An antibody Fv against ferredoxin

The starting design was an antibody Fv that lay across the strands and adjoining loops of a ferredoxin, an iron-sulfur electron carrier. All structures here were generated by modelling, and the effects on binding were predicted from them, not measured.

Target: MKDPKGRKVVGFDKHVFVCENKRDSGHPRECCYRKSKDDIKTLFKKELEYYAKENIRINSAGCLDFCEQGPTIVIYPEGVWYSVMNPEKDIPEIVKEHLIDGNVVKRCLIEL

Starting design: VH: QVQLQESGPGLVKPSQTLSLTCSFSGFSLSSGFGMHGWIRQPSGKGLEWLAYIIMGEFLVYNPSLKSRLTISKDTSKNQVSLKITSVTAADTAVYFCARNLGMGLEYWGQGTLVTVSS VL: DIQMTQSTSSLSASVGDRVTITCRASQRINKALAWYQQKPGKAVKLLIYYADKLASGVPSRFSGSGSGTDYTLTISSLQQEDFATYFCQQNNRFPLTFGQGTKLEIK

Modelled complex:
Amino acid sequence: MKDPKGRKVVGFDKHVFVCENKRDSGHPRECCYRKSKDDIKTLFKKELEYYAKENIRINSAGCLDFCEQGPTIVIYPEGVWYSVMNPEKDIPEIVKEHLIDGNVVKRCLIEL
Amino acid sequence: QVQLQESGPGLVKPSQTLSLTCSFSGFSLSSGFGMHGWIRQPSGKGLEWLAYIIMGEFLVYNPSLKSRLTISKDTSKNQVSLKITSVTAADTAVYFCARNLGMGLEYWGQGTLVTVSS
Amino acid sequence: DIQMTQSTSSLSASVGDRVTITCRASQRINKALAWYQQKPGKAVKLLIYYADKLASGVPSRFSGSGSGTDYTLTISSLQQEDFATYFCQQNNRFPLTFGQGTKLEIK
């Protein structure tokens, strides 16, 4: 493990992590989907441009064990996991409802 | 199944560094999943959030103590640790580690008492 | 910072009573509120998340409600094992903050 200096200290109101899918041998479909569409991080940033809200951060994260749930994100401090199966519909709703208004979007929610 | 266990010194002298360790069982920290960290409770008082590691990578500190706190993890030992420097009697408390996988703190340790006294 | 206030520090009740514990946030937290139960010598237990959702394994006599800044925990028929201290917590924004607690005592 790298020392704690390799970690970022953050103080934002909301922090969105976009989990990347890193399935090597079994993912030609996902690579094709990614090539044909904007990535989720870019869509979040574009949608946020419509709002005058500061202190929201979007980061990529390494793939964790949720690849079978489709593209996933997690938002802190709530610790809410979403499945973003239709990014062009889901991301605008997540931005408006959760990042701006603070409401969890239950239809996208991954229950643990 | 999932269990969290705090380990600490019991007694620490003023001005020294308090070191705490939380050992996890029933899952692996190497996944990075979730939010892991520390909450304390002084005797007869409320709970105070101290620090979390988010997704195994991002450190968030309570700003009231931020210059004195260091949170870290050791995935090979499946542990999360907290250090508090320059302790005083105000740091006497029961210290809990906790894990959040969803919208609340689902897993808590039993707590360990640390007393700061001469 | 968001301050969480539980106006009642101690509440006496009897088995079978309906008990309500309140929690107020210093600003809107949009239901990002959890309730916890603490008993001496035991791990803290999550009861309610997202203001009104019952956590896994929690008896249905527990319920939560509220919106905006005002939230409540209700125990519909108090049982012997429910005598404990109850804390609310907001997780809408960092820093995460707790109410000071309400101790529920046997009458």
């Amino acid at each position: 493990m790298k020392d704690p200096k390799g970690r970022k200290v953050v103080g934002f109101d909301k922090h969105v992590f976009v989990c990347e899918n890193k399935r090597d041998s079994g993912h030609p479909r996902e690579c094709c989907y990614r090539k044909s569409k904007d990535d989720i991080k870019t869509l979040f940033k574009k949608e946020l441009e419509y709002y005058a809200k500061e202190n929201i951060r979007i980061n990529s994260a390494g793939c964790l064990d949720f690849c079978e749930q489709g593209p996933t994100i997690v938002i802190y401090p709530e610790g809410v996991w979403y499945s973003v199966m239709n990014p062009e519909k889901d991301i605008p709703e997540i931005v408006k409802e959760h990042l701006i208004d603070g409401n969890v979007v239950k239809r996208c929610l991954i229950e643990l | 199944q999932v269990q969290l266990q705090e380990s600490g010194p019991g007694l620490v002298k003023p001005s020294q560094t308090l070191s705490l360790t939380c050992s996890f069982s029933g899952f692996s920290l190497s996944s990075g999943f979730g939010m892991h960290g520390w909450i304390r409770q002084p005797s007869g008082k409320g709970l105070e959030w101290l620090a979390y590691i988010i997704m195994g990578e991002f450190l968030v500190y309570n700003p009231s103590l931020k210059s004195r706190l260091t949170i870290s993890k050791d995935t090979s030992k499946n542990q999360v640790s907290l250090k508090i420097t320059s302790v005083t009697a105000a740091d006497t408390a029961v210290y809990f580690c906790a894990r959040n996988l969803g919208m609340g703190l689902e897993y808590w340790g039993q707590g360990t008492l640390v007393t700061v006294s001469s | 910072d968001i301050q969480m206030t539980q106006s009642t520090s101690s509440l006496s009740a009897s088995v079978g009573d309906r008990v309500t514990i309140t929690c107020r946030a210093s600003q809107r937290i949009n239901k990002a509120l959890a309730w916890y139960q603490q008993k001496p010598g035991k791990a803290v237990k999550l009861l309610i998340y997202y203001a009104d959702k019952l956590a896994s394994g929690v008896p249905s006599r527990f319920s939560g409600s509220g919106s905006g800044t005002d939230y409540t925990l209700t125990i519909s028929s108090l049982q012997q094992e429910d005598f404990a201290t109850y804390f609310c917590q907001q997780n809408n924004r960092f820093p995460l903050t707790f109410g000071q607690g309400t101790k529920l005592e046997i009458k």

Numbering is sequential along each chain. Binder residues are marked VH or VL, and unmarked residues are the target's. In CDR-H2, VH Ile54 and VH Met55 covered Phe17 and Tyr76, while CDR-H1 reached Leu64 and Trp81, and CDR-L3 met Asp13, Lys14 and Pro77. Each variant was compared with its parent, the best design up to then.

1. The first variant combined VH F33I, VL N91L and VL N92G. VH Phe33 had rested on Leu64 and Trp81, VL Asn91 had grazed Pro77 and Glu78, and VL Asn92 had made a backbone hydrogen bond to Lys14. The predicted consequence was preserved binding, so the parent stayed. The isoleucine kept both partners and added Asp65, and the leucine remained peripheral. The glycine kept the Lys14 bond, which needs no side chain.

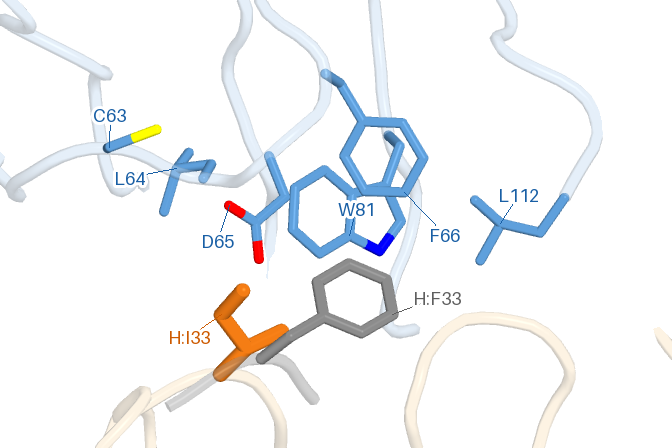
VH F33I beside Leu64, Asp65 and Trp81, with the old side chain gray, the new one orange and target residues blue. Throughout, dashed lines are the polar contacts of just the one model drawn; the text follows the consensus of the predictions, so the two can differ.

2. VH F33I was next combined with VH G102L and VL Y50H. The phenylalanine had lain on Leu64 and Trp81, the glycine had skimmed Glu78 through Val80 and Leu112, and the tyrosine had leaned on Val104. With these edits, engagement was predicted to be greatly enhanced, and this became the parent. VH Leu102 reached Trp81 and Leu112, the other two positions kept their partners, and VL Arg93 no longer sat near the like-charged Lys53. Added burial or reduced repulsion may have helped, but no edit can be credited alone.

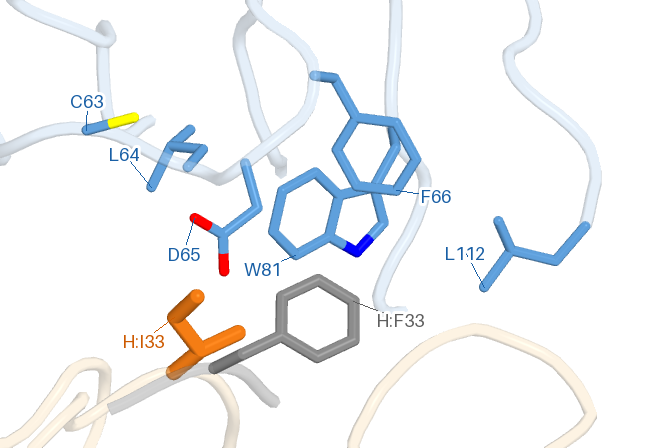
VH F33I with Leu64, Trp81 and Leu112.

3. VH V60E replaced a valine touching Val10, and VH L102G removed the leucine on Trp81 and Leu112. When these were introduced, the modelled complex was weaker, and the parent stayed. The pose shifted, with VH Glu60 hydrogen-bonding to His15 and the Phe12 backbone. The leucine's packing was gone and VH Met103 left Val80, so the new bonds may not have repaid the rearrangement.

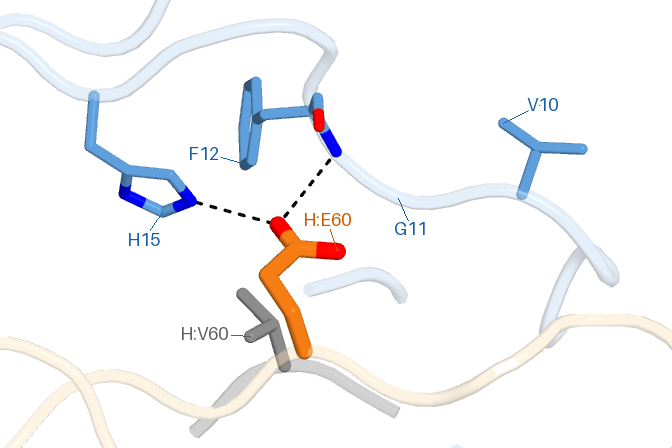
VH V60E with Val10, Phe12 and His15.

4. VH I33L changed the isoleucine on Leu64 and Trp81, and VL N91D the asparagine against Pro77. Carrying both, the Fv was predicted to bind far more weakly than the parent and was dropped. No reliable pose emerged, so contacts cannot explain it. One possibility is that the aspartate brought negative charge too near Glu78.

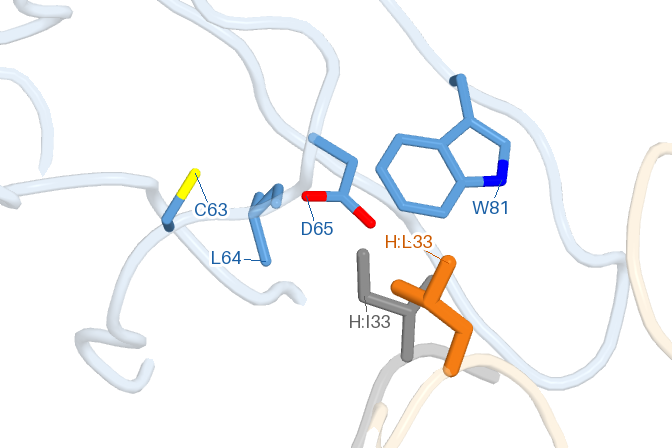
VH I33L with Leu64, Asp65 and Trp81.

5. VH M35W, F58Y and Y61W enlarged three side chains. The methionine had touched Tyr76 and Pro77; the phenylalanine His15, Phe17, Arg57 and Asn59; and the tyrosine Arg7. Binding was expected to be weaker than the parent's, and none was kept. VH Tyr58 hydrogen-bonded to Arg57, but VH Trp35 lost Pro77 and VH Trp61 only brushed Asp3, suggesting that the bulky indoles fitted poorly.

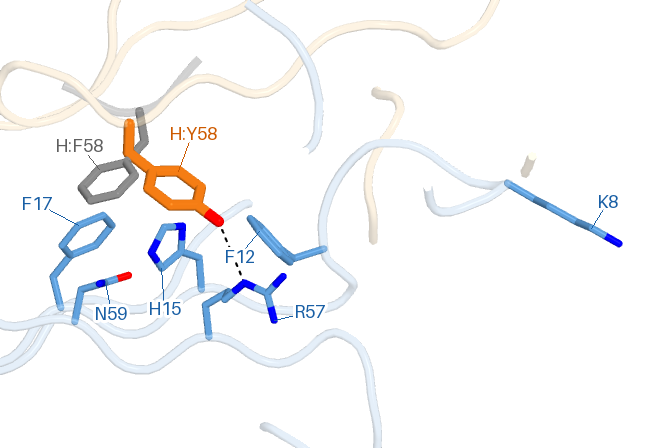
VH F58Y among Phe12, His15, Phe17 and Arg57.

6. VH I33Q and I54F replaced two isoleucines, the first on Leu64 and Trp81, the second on Phe17 and Tyr76. The computed consequence was weakened binding, leaving the parent in place. The glutamine kept Trp81 and bonded to the Leu64 backbone, while the phenylalanine added Val10 and VH Tyr61 lost Arg7. These contacts explain little, though burying an amide or accommodating a ring may have been costly.

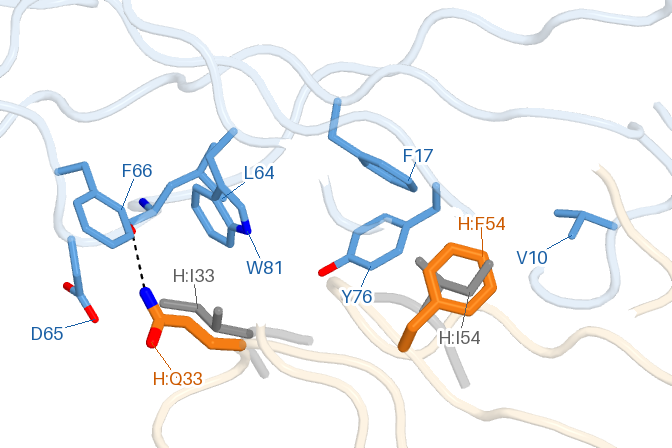
VH I33Q and I54F with Phe17, Leu64, Tyr76 and Trp81.

7. VH V60E was paired with VH N100Q. The valine had touched Val10, and the asparagine had scarcely reached Tyr76. Engagement was predicted to be enhanced, and the variant became the parent. VH Glu60 hydrogen-bonded to His15, VH Gln100 to the Pro77 backbone, and the VL Asn91 backbone to that of Glu78, although some packing on Leu64 and Trp81 was lost. The longer amide plausibly reached a partner that asparagine could not, but neither edit was tested alone.

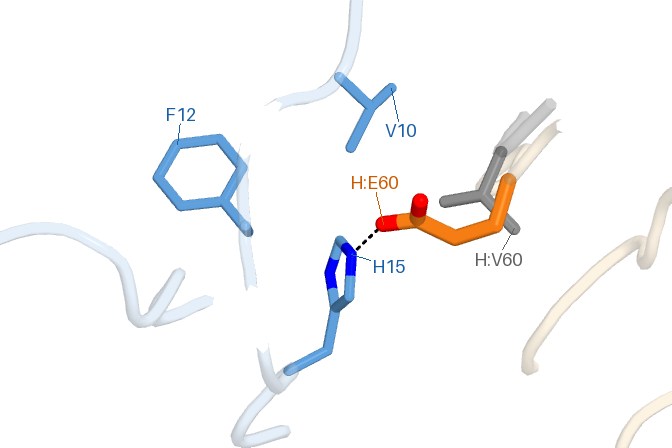
VH V60E beside Val10, Phe12 and His15.

8. VH E60D shortened the glutamate bonded to His15, and VL H50F replaced a histidine grazing Val104. With both introduced, the modelled complex was weaker, and the parent stayed. VL Phe50 settled on Val104 and VL Arg93 formed a salt bridge with Asp13, but VH Asp60 lost His15. Aspartate was probably a methylene too short for that bond.

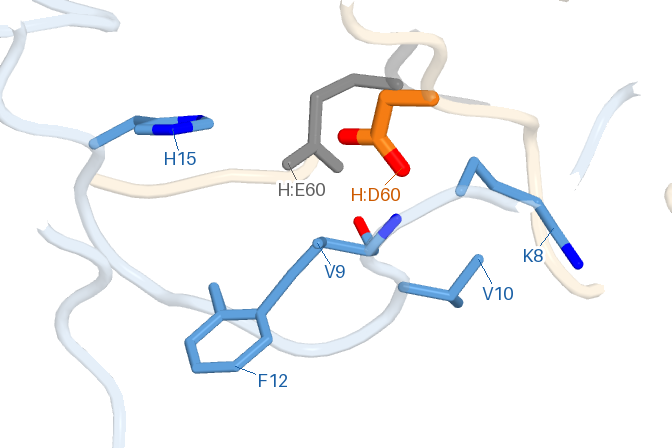
VH E60D with Val9, Val10 and His15.

9. VH I54M and M55H changed neighbours that had both covered Phe17 and Tyr76, with the methionine also on Val74. Carrying these, the Fv was predicted to be a far weaker binder than the parent and was set aside. It could not be placed reliably on the target. A polar imidazole would presumably suit this hydrophobic patch badly, though losing the branched isoleucine may also have mattered.

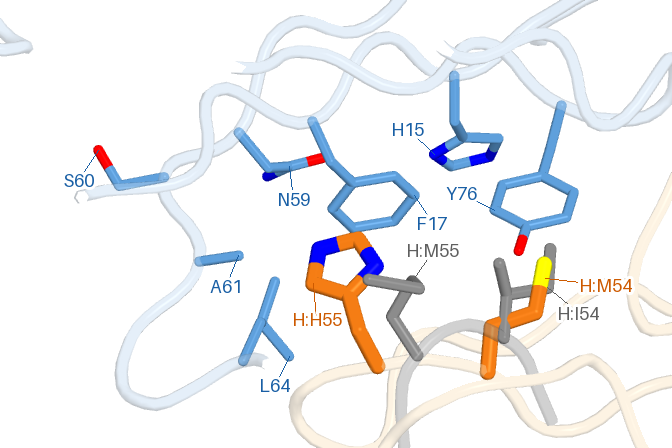
VH I54M and M55H laid onto the parent's pose, near Phe17, Ala61 and Tyr76.

10. VH M35I, E60Y and L102W came together. The methionine had lain on Tyr76 and Pro77, the glutamate had bonded to His15, and the leucine had touched Leu112. Expected binding was on par with the parent's, so the parent remained. VH Tyr60 still hydrogen-bonded to His15 and VH Trp102 added Trp81, while VH Ile35 lost Pro77. Gains and losses may have cancelled, and His15 apparently did not require a charged partner.

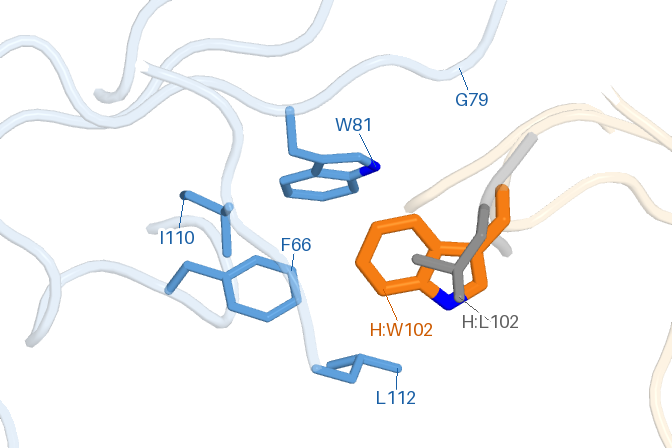
VH L102W with Phe66, Trp81 and Leu112.

11. VH L102G removed the leucine against Leu112, and VL L96V trimmed the one against Pro77. The predicted consequence was strengthened binding, making this the parent. VL Val96 kept Pro77 and VH Leu101 gained a backbone hydrogen bond to Trp81, while VL Asn30 lost its bond to Asp101. Smaller side chains may have let CDR-H3 settle closer. The same glycine had appeared in the less favored third variant, so its effect may depend on its neighbours.

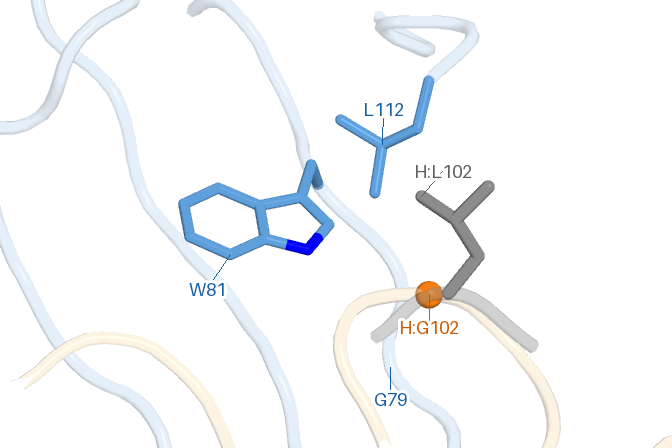
VH L102G with Gly79, Trp81 and Leu112.

12. VH G102T and M103E altered the glycine skimming Glu78, Gly79 and Leu112, and the methionine on Val80. Once the Fv took these on, its computed engagement was severely impaired, and both were dropped. The threonine met Leu112, the glutamate stayed on Val80, and VL Asn91 lost its bond to Pro77. A carboxylate on a hydrophobic surface near Glu78 is a likely penalty, although the threonine could also have constrained the loop.

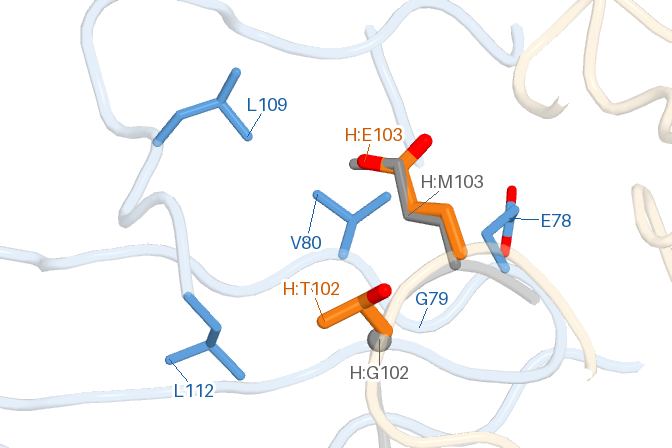
VH G102T and M103E with Glu78, Val80 and Leu112.

13. VH F58H accompanied VL N91I and VL F94V. VH Phe58 had touched Phe17 and Asn59, and VL Asn91 had bonded to the Pro77 and Glu78 backbones. VL Phe94 had covered His15, Tyr76 and Pro77 while pairing with the Asp13 backbone. With these edits, the modelled complex was weaker, and the parent stayed. The histidine kept its partners and added His15, but both VL positions lost their hydrogen bonds and the valine reached only Pro77. That points to CDR-L3 as the probable cause.

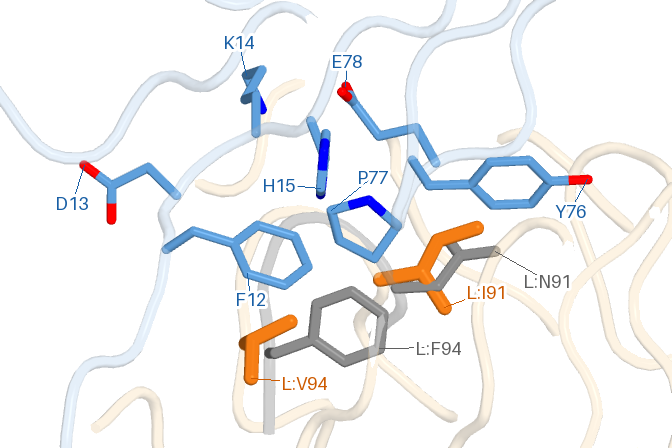
VL N91I and F94V with Asp13, His15, Tyr76, Pro77 and Glu78.

14. VL A32G removed a methyl just reaching Glu78, and VL F94W enlarged the ring on His15, Tyr76 and Pro77. Carrying both, the Fv was predicted to bind much like the parent, which was retained. The glycine made no consistent contact, and the tryptophan exchanged His15 for Phe12 while keeping its other partners. VH Met35 lost its Pro77 contact and VL Asn91 its bond there, but the site seemed to tolerate a larger aromatic.

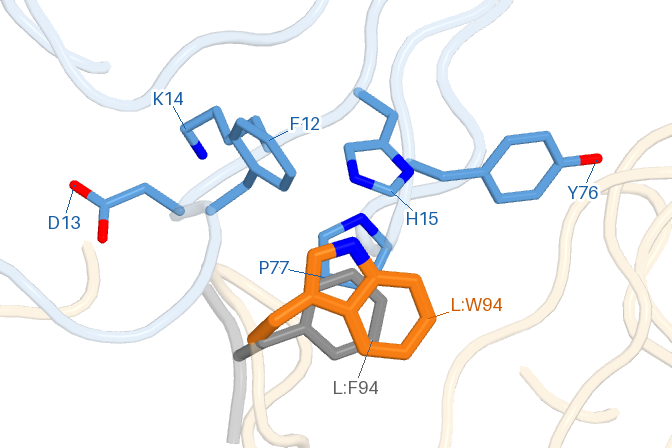
VL F94W among Phe12, His15, Tyr76 and Pro77.

15. VH L101F replaced a leucine whose backbone had bonded to Tyr76 and Trp81, and VL N91Y the asparagine bonded to Pro77 and Glu78. Binding was expected to be about level with the parent's, and neither edit was kept. VH Phe101 preserved the backbone bonds and added packing against Trp81 and Leu112, while VL Tyr91 lay on Pro77 and Glu78 without hydrogen bonds. Extra packing may have offset the lost bonds.

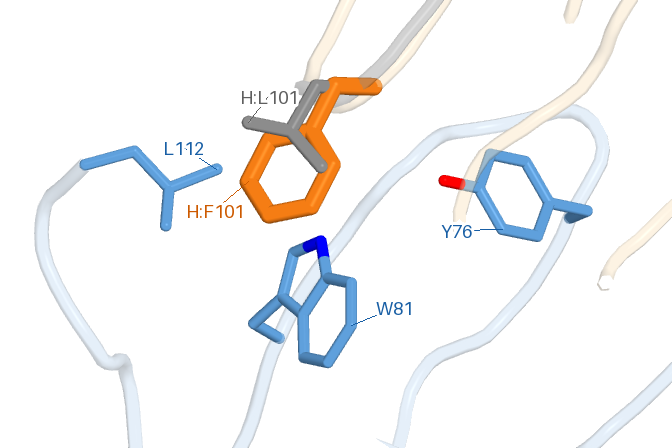
VH L101F with Tyr76, Trp81 and Leu112.

The best design was variant 11, predicted to bind far better than the start. It carried VH F33I, V60E and N100Q with VL Y50H and L96V, and had returned to VH Gly102.

Final design: VH: QVQLQESGPGLVKPSQTLSLTCSFSGFSLSSGIGMHGWIRQPSGKGLEWLAYIIMGEFLEYNPSLKSRLTISKDTSKNQVSLKITSVTAADTAVYFCARQLGMGLEYWGQGTLVTVSS VL: DIQMTQSTSSLSASVGDRVTITCRASQRINKALAWYQQKPGKAVKLLIYHADKLASGVPSRFSGSGSGTDYTLTISSLQQEDFATYFCQQNNRFPVTFGQGTKLEIK

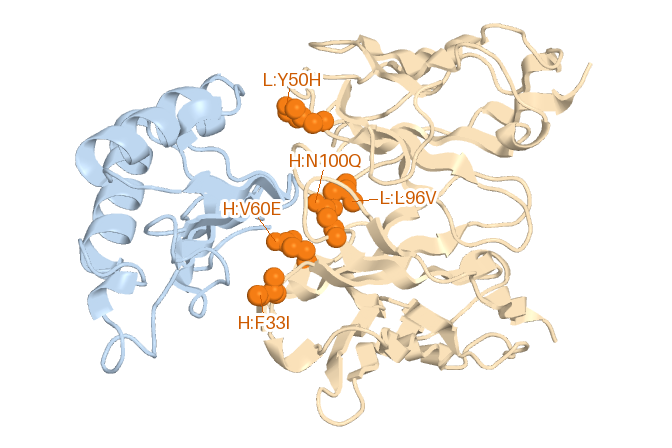
The final complex, with the target pale blue, the binder pale orange and side chains that differ from the start as orange spheres.

The predictions favored hydrophobic cover over Phe17, Val74, Tyr76, Val80 and Trp81, supplied by VH Ile33, VH Met35, VH Ile54, VH Met55, VH Phe58 and VH Met103. Over Pro77, they favored an aromatic at VL 94 and a small aliphatic residue at VL 96. Around this core, the better designs had a side chain at VH 60 long enough to hydrogen-bond to His15, amides at VH 100 and VL 91 for the Pro77 backbone, and a CDR-H3 backbone able to meet Tyr76 and Trp81. Because edits always came in groups, the warnings are inferences: avoid polar residues in the hydrophobic core, acids near Glu78, and short side chains at VH 60 or VL 94. Added bulk brought no reliable predicted gain.